# Side-chain swaps in a nanobody against a VOC domain-containing protein

The target is a VOC domain-containing protein from unclassified Acidobacteriota, possibly one domain of it: MRDAGELHATVGIAVPPETFGRIRNANGSPPLAHVPPGQDAEEFELKFSGTVRLDILTTKAPQGDGAIARFLEKFGEGIQQVEFAVTNVDRATELLLTRFGQSPIYPHTRPGADGTRMNFFLVSAPQGRKVLVELVETPSRQF

The binder starts as this nanobody (VHH): QVQLQESGGGLVQPGGSLRLSCAASGTSSILEVAGWYRQAPGKERELVASILLFGNAFYAESVEGRFTISRDNVKNTLYLQMNSLKPEDTAMYYCRDYEDDSWGQGTQVTVSS

Here is the predicted structure of the unmutated complex.
């Protein structure tokens, strides 16, 4: 098994629309990410040091029924999802189960986009929050 | 406490269609991360389909292309559209809310000629 070296993480943070605009403006108005049609979300990404990315997410309809609107209503602004790039999803899943009692959402590691392998976990955080965690393993490293 | 109620099961001929519904009620249920499972007599309960926050869907290989999971956030209801039904799809179907780790009581689907 290959050592992961530095951890690569993407952290999704949900914020109200006014806060979204303030963060975006304060960071040079990065371009909005593509969001699938019909999904009530806006997103841009901030990149730090090359190992951590922040996806800043908001809703276009704060009083609507979209996923981000519902998250903000239930929890306020905060971390909504975290994705970790791992070297071995099966091993990482085993460790999460045996060491931390975290069961995966899918019974087996699934194929993902572009030959990746992945699973999801719904992890309890302080104050009763739930965070969706994705573990993703890419095929053999490309040099 | 989340309460989940499945409906829409029944007897159908091979090749037919059914739409299952799972209505959620209770003080904190939203079905944000949810799925459909099924259990045939003498078999273990198996995941059929799941849906995540932004509509990312998973399907068991045996139902891919025939079944579609969806969610109506206004009605707080999870759906399973089942097309091209086969006798091997005969089972009790359950919905699950992962956030609350809650299960419904099930709805029977029977596919026979």
């Amino acid at each position: 098994m290959r050592d992961a070296g530095e951890l690569h993480a993407t952290v999704g943070i949900a914020v109200p629309p006014e806060t979204f605009g303030r963060i975006r403006n304060a960071n040079g108005s990065p371009p909005l990410a593509h969001v699938p049609p019909g999904q009530d979300a806006e997103e841009f990404e901030l990149k730090f040091s090359g190992t951590v990315r922040l996806d800043i997410l908001t809703t276009k309809a704060p009083q609507g029924d979209g996923a981000i609107a519902r998250f903000l209503e239930k929890f306020g602004e905060g971390i909504q999802q975290v994705e970790f790039a791992v070297t071995n999803v099966d091993r990482a899943t085993e460790l999460l189960l045996t060491r931390f009692g975290q069961s995966p959402i899918y019974p087996h590691t699934r194929p993902g986009a572009d030959g990746t392998r992945m699973n999801f976990f719904l992890v309890s955080a302080p104050q009763g929050r739930k965070v969706l965690v994705e573990l993703v393993e890419t095929p053999s490293r490309q040099f | 406490q989340v309460q989940l109620q499945e409906s829409g099961g029944g007897l159908v001929q091979p090749g037919g269609s059914l739409r299952l519904s799972c209505a959620a009620s209770g003080t904190s249920s939203i079905l944000e991360v949810a799925g459909w499972y099924r259990q045939a007599p003498g078999k273990e309960r198996e995941l059929v389909a799941s849906i995540l926050l932004f509509g990312n869907a998973f399907y068991a290989e045996s139902v891919e292309g025939r079944f579609t999971i969806s969610r109506d956030n206004v009605k707080n209801t999870l759906y399973l559209q089942m097309n091209s039904l086969k006798p091997e799809d005969t089972a009790m179907y359950y919905c699950r809310d992962y956030e609350d780790d809650s299960w419904g009581q099930g709805t029977q689907v029977t596919v026979s000629s």

Numbering is sequential along each chain, not an antibody scheme. The site has a helical side, around target A67, I68, R70 and K74, and a strand-and-loop side, around target I105, Y106, P107, F120 and L122. Initially, the binder's CDR1 meets the helix, while CDR2, CDR3 and the framework reach both sides.

All structures and outcomes are computed rather than measured, with each swap judged from its predicted interface. Every trial builds on the working design, the best so far.

## Trial 1: positions 52 and 98

Swapping L to F at position 52 (CDR2) and Y to I at position 98 (CDR3) is predicted to weaken binding. Originally, binder L52 rests on target F120 and binder Y98 on target I105. The variant cannot be placed reliably, so neither swap can be singled out. Both are dropped.

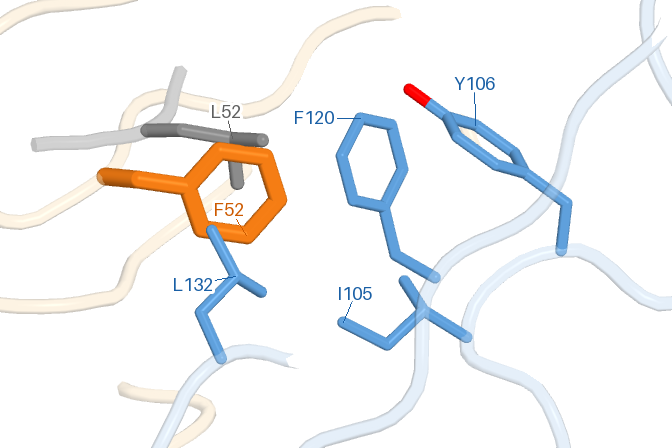
L to F at position 52 near target I105, Y106, F120 and L132, with the old side chain gray, the new one orange and target residues blue. The close-ups each come from a single predicted structure, whose polar contacts are dashed; the description keeps to bonds found in a majority of the models.

## Trial 2: position 57

With A to L at position 57 (CDR2), the modelled interaction gets weaker. The alanine has no consistent target contact, and the variant's placement is uncertain, so contacts offer no explanation. A57 stays.

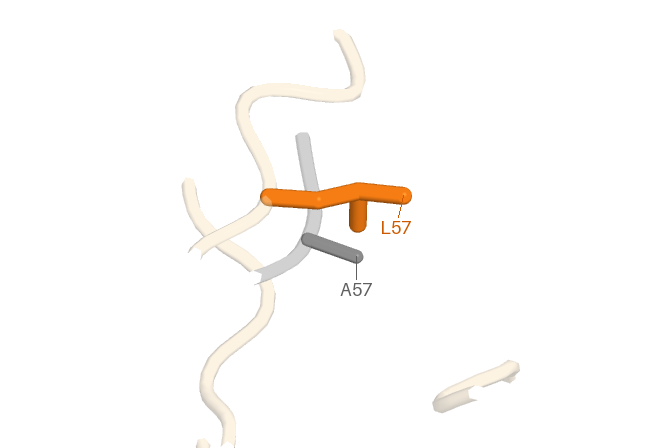
A to L at position 57, with no target residue close enough to draw.

## Trial 3: position 57

A to D at position 57 scores below the working design, again without a dependable pose. Since both a greasy and a charged replacement lose, this spot may simply suit a small residue. The alanine is retained.

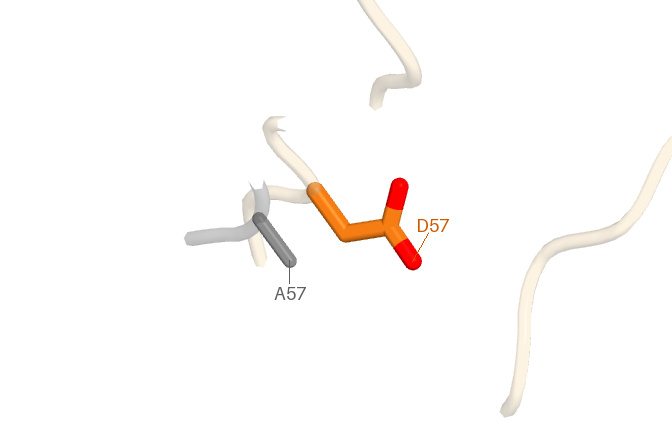
A to D at position 57, with no target residue within drawing range.

## Trial 4: positions 50 and 54

Together, S to G at position 50 and F to Y at position 54, both in CDR2, are predicted to destabilize the complex. Binder S50 only grazes target Y106, while binder F54 lies against target Q39, A67 and I68. Glycine might loosen the backbone, or the added hydroxyl might be costly to bury, but there is no trustworthy pose to check. Neither is kept.

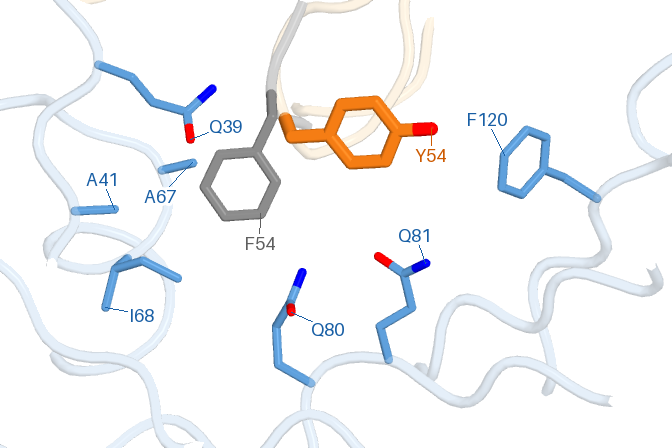
F to Y at position 54, laid onto the earlier pose, near target Q39, A67 and I68.

## Trial 5: positions 58 and 98

Swapping F to W at position 58 (CDR2) and Y to F at position 98 is predicted to strengthen binding. Binder W58 keeps the contacts with target Y106 and R110 and adds P107, while binder F98 still meets target I105. In the framework, N73 loses its hydrogen bond to target R70, and V74 leaves target D65.

The broader ring plausibly covers the proline-containing loop better, though the swaps' effects cannot be separated. Both enter the working design.

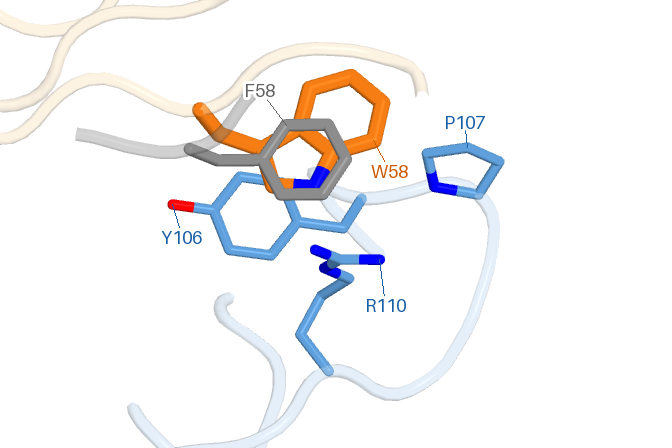
F to W at position 58, beside target Y106, P107 and R110.

## Trial 6: position 53

The modelled interaction gets stronger with L to F at position 53 (CDR2). Leucine touches target A67 and Q80, whereas phenylalanine settles against target L132. The ring probably reaches hydrophobic surface that the shorter side chain misses. F53 is carried forward.

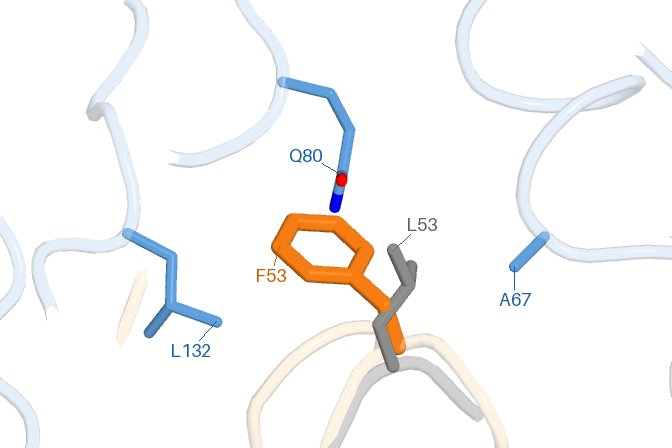
L to F at position 53, among target A67, Q80 and L132.

## Trial 7: positions 50 and 101

Combining S to R at position 50 with D to E at position 101 (CDR3) scores far below the working design. Binder S50 only brushes target I105 and Y106, and binder D101 just reaches target K130. Arginine may be too bulky here, but with paired swaps and no reliable pose, that is a guess. Both are discarded.

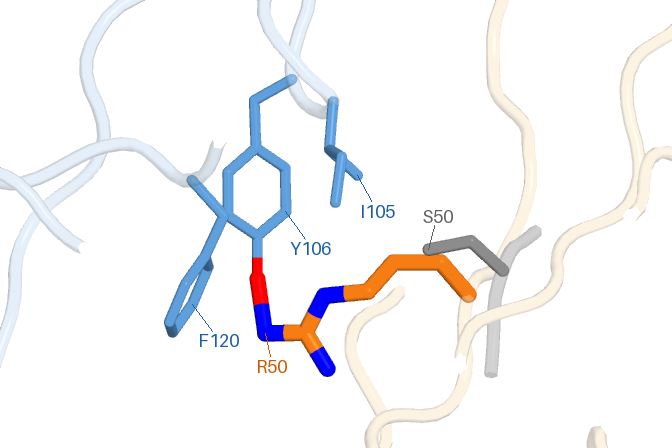
S to R at position 50, near target I105, Y106 and F120.

## Trial 8: positions 33 and 53

V to H at position 33 (CDR1) plus F to H at position 53 is predicted to weaken binding. Binder H33 keeps valine's contact with target L122 and adds L132. Binder H53 still touches target L132 and gains a hydrogen bond to target Q81. These additions may not repay the cost of burying polar rings against leucines. V33 and F53 remain.

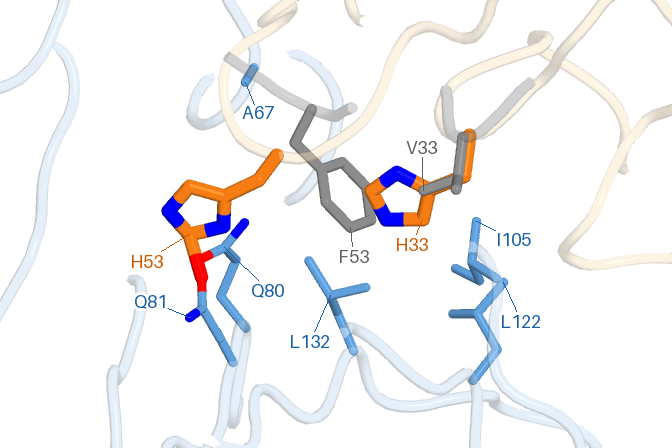
V to H at position 33 and F to H at position 53, near target Q81, L122 and L132.

## Trial 9: positions 58 and 98

With W to V at position 58 and F to Y at position 98, the modelled interaction gets much weaker. Binder V58 holds target Y106 and picks up F120, but gives up P107 and R110. Binder Y98 touches target L122 as well as I105. Neighboring contacts shift too, with binder F54 leaving target Q39.

As in trial 5, the result fits a preference for a broad ring at 58, although position 98 changes alongside it. The working design keeps W58 and F98.

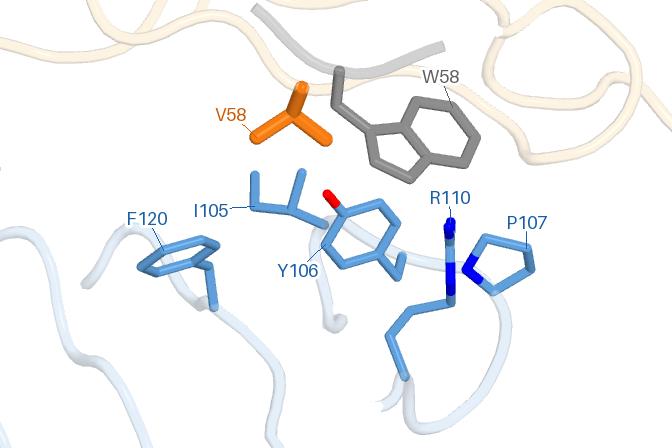
W to V at position 58, with target Y106, P107, R110 and F120.

## Trial 10: positions 30 and 32

I to Y at position 30 and E to L at position 32, both in CDR1, are together predicted to stabilize the complex. Binder I30 has no consistent partner by now, whereas Y30 lies against target R70 and E73, hydrogen-bonds to both, and makes a backbone hydrogen bond with target K74. Position 32 trades a salt bridge to target R70 for packing against A67, R70 and F71.

In CDR3, E99 gains contact with target F75 and D100 pairs with target K74. Wider coverage of the helix seems to outweigh the lost salt bridge. Both swaps are adopted.

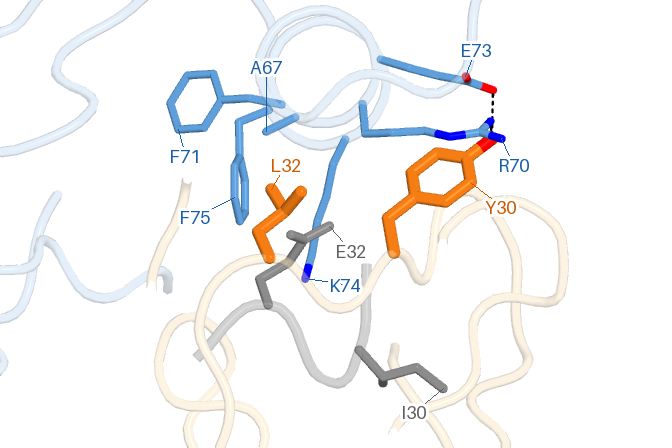
I to Y at position 30 and E to L at position 32, along target A67, R70, F71, E73 and K74.

## Trial 11: positions 53 and 54

Swapping F to M at position 53 and F to I at position 54 is predicted to weaken binding sharply. In the current pose, binder F53 sits against target A67, I68, F71 and Q80, and methionine preserves those contacts. Binder F54 spans target Q39, A41 and I68, but isoleucine reaches only I68.

That points toward position 54, though flexible methionine could also contribute. Both phenylalanines stay.

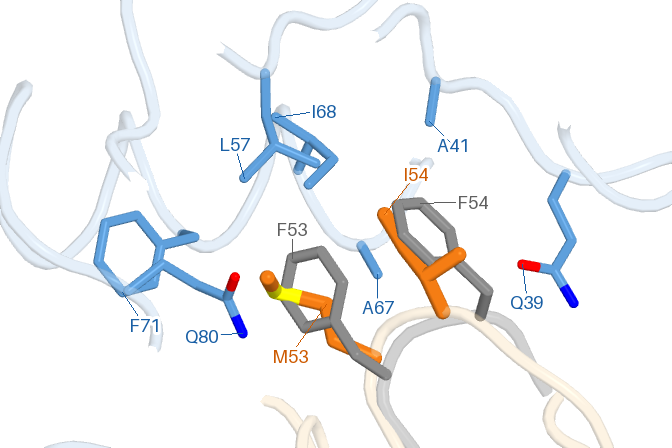
F to M at position 53 and F to I at position 54, near target Q39, A41, A67, I68, F71 and Q80.

## Trial 12: position 100

D to S at position 100 (CDR3) scores below the working design. The aspartate forms a salt bridge with target K74, while serine finds no lasting partner, and binder L32 also slips off target A67. The charge pair appears useful, and D100 is retained.

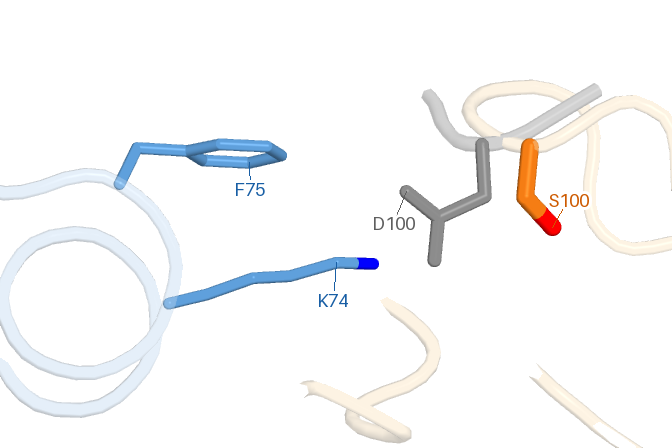
D to S at position 100, beside target K74 and F75.

## Trial 13: position 53

The swap of F to Q at position 53 is predicted to destabilize the complex. Phenylalanine nestles against target A67, I68, F71 and Q80, whereas glutamine merely skims A67, Q80 and L132. Some packing elsewhere is lost too. A flexible amide is probably a poor match for this largely hydrophobic patch, so F53 remains.

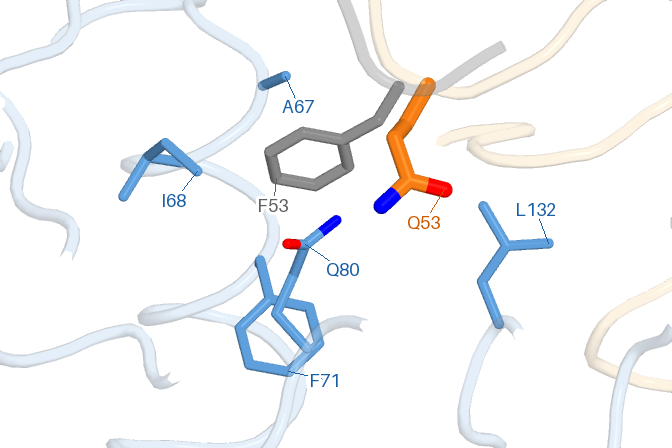
F to Q at position 53, among target A67, I68, F71, Q80 and L132.

## Trial 14: position 52

The modelled interaction gets far weaker with L to D at position 52. Leucine's contact with target F120 disappears, and aspartate makes no steady replacement. Binder Y30 also loses its hydrogen bond to target E73, while binder L32 and F54 leave target A67 and I68, respectively. A charge beside this nonpolar surface may unsettle the wider interface. L52 stays.

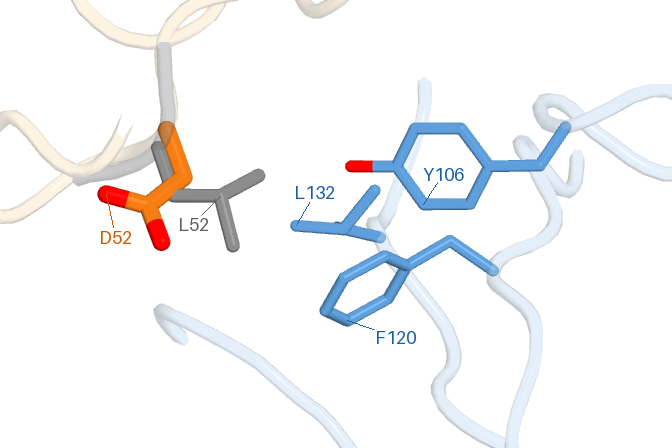
L to D at position 52, near target Y106, F120 and L132.

## Trial 15: position 99

E to I at position 99 (CDR3) is predicted to strengthen binding. At this stage, glutamate touches target F75, forms a salt bridge with R129 and shares a backbone hydrogen bond with K130. Isoleucine gives up the salt bridge, keeps a backbone bond to K130 and tucks against target K74, F75, L122 and K130.

Lysines have long nonpolar stems, which may explain why a hydrophobic residue suits this charged neighborhood. Elsewhere, binder S28 and N76 gain hydrogen bonds to target E73 and R70, respectively, while binder L32 leaves target F71. The swap is kept.

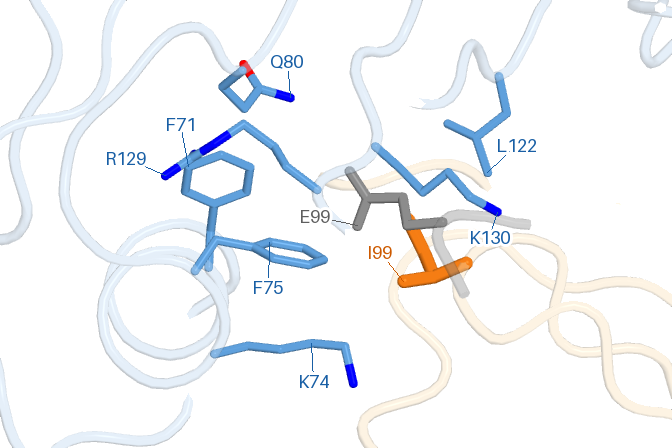
E to I at position 99, among target K74, F75, L122, R129 and K130.

## The resulting design and what the target wants

The best design carries Y30, L32, F53, W58, F98 and I99, scores far above the start and has a confidently predicted interface.

Its sequence is: QVQLQESGGGLVQPGGSLRLSCAASGTSSYLLVAGWYRQAPGKERELVASILFFGNAWYAESVEGRFTISRDNVKNTLYLQMNSLKPEDTAMYYCRDFIDDSWGQGTQVTVSS

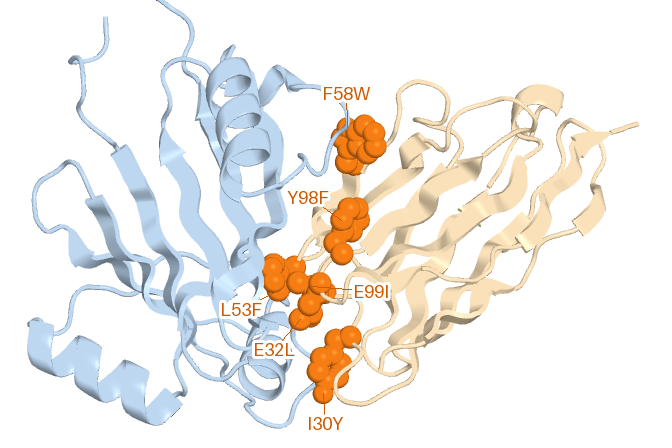
The whole final complex, with the target pale blue, the binder pale orange and side chains that differ from the start as orange spheres.

The predictions favor a hydrophobic, largely aromatic CDR2: L52 on target F120, F53 against target F71, Q80 and L132, F54 across target Q39, A67 and I68, and W58 over target Y106, P107 and R110. Around it, they favor tyrosine at 30 and leucine at 32 along the target helix, and nonpolar side chains at 33, 98 and 99 facing target I105, L122 and F75. An acid at 100 is worth keeping opposite target K74. Single swaps support the choices at 52, 53, 99 and 100, while the others rest on paired swaps.

The predictions disfavor an acid at binder position 52, polar replacements at 53 and larger residues at 57. Less directly, they argue against losing the rings at 54 and 58 or replacing the serine at 50. Salt bridges need judging individually, since the modelled complex improves when those at 32 and 99 give way to nonpolar packing.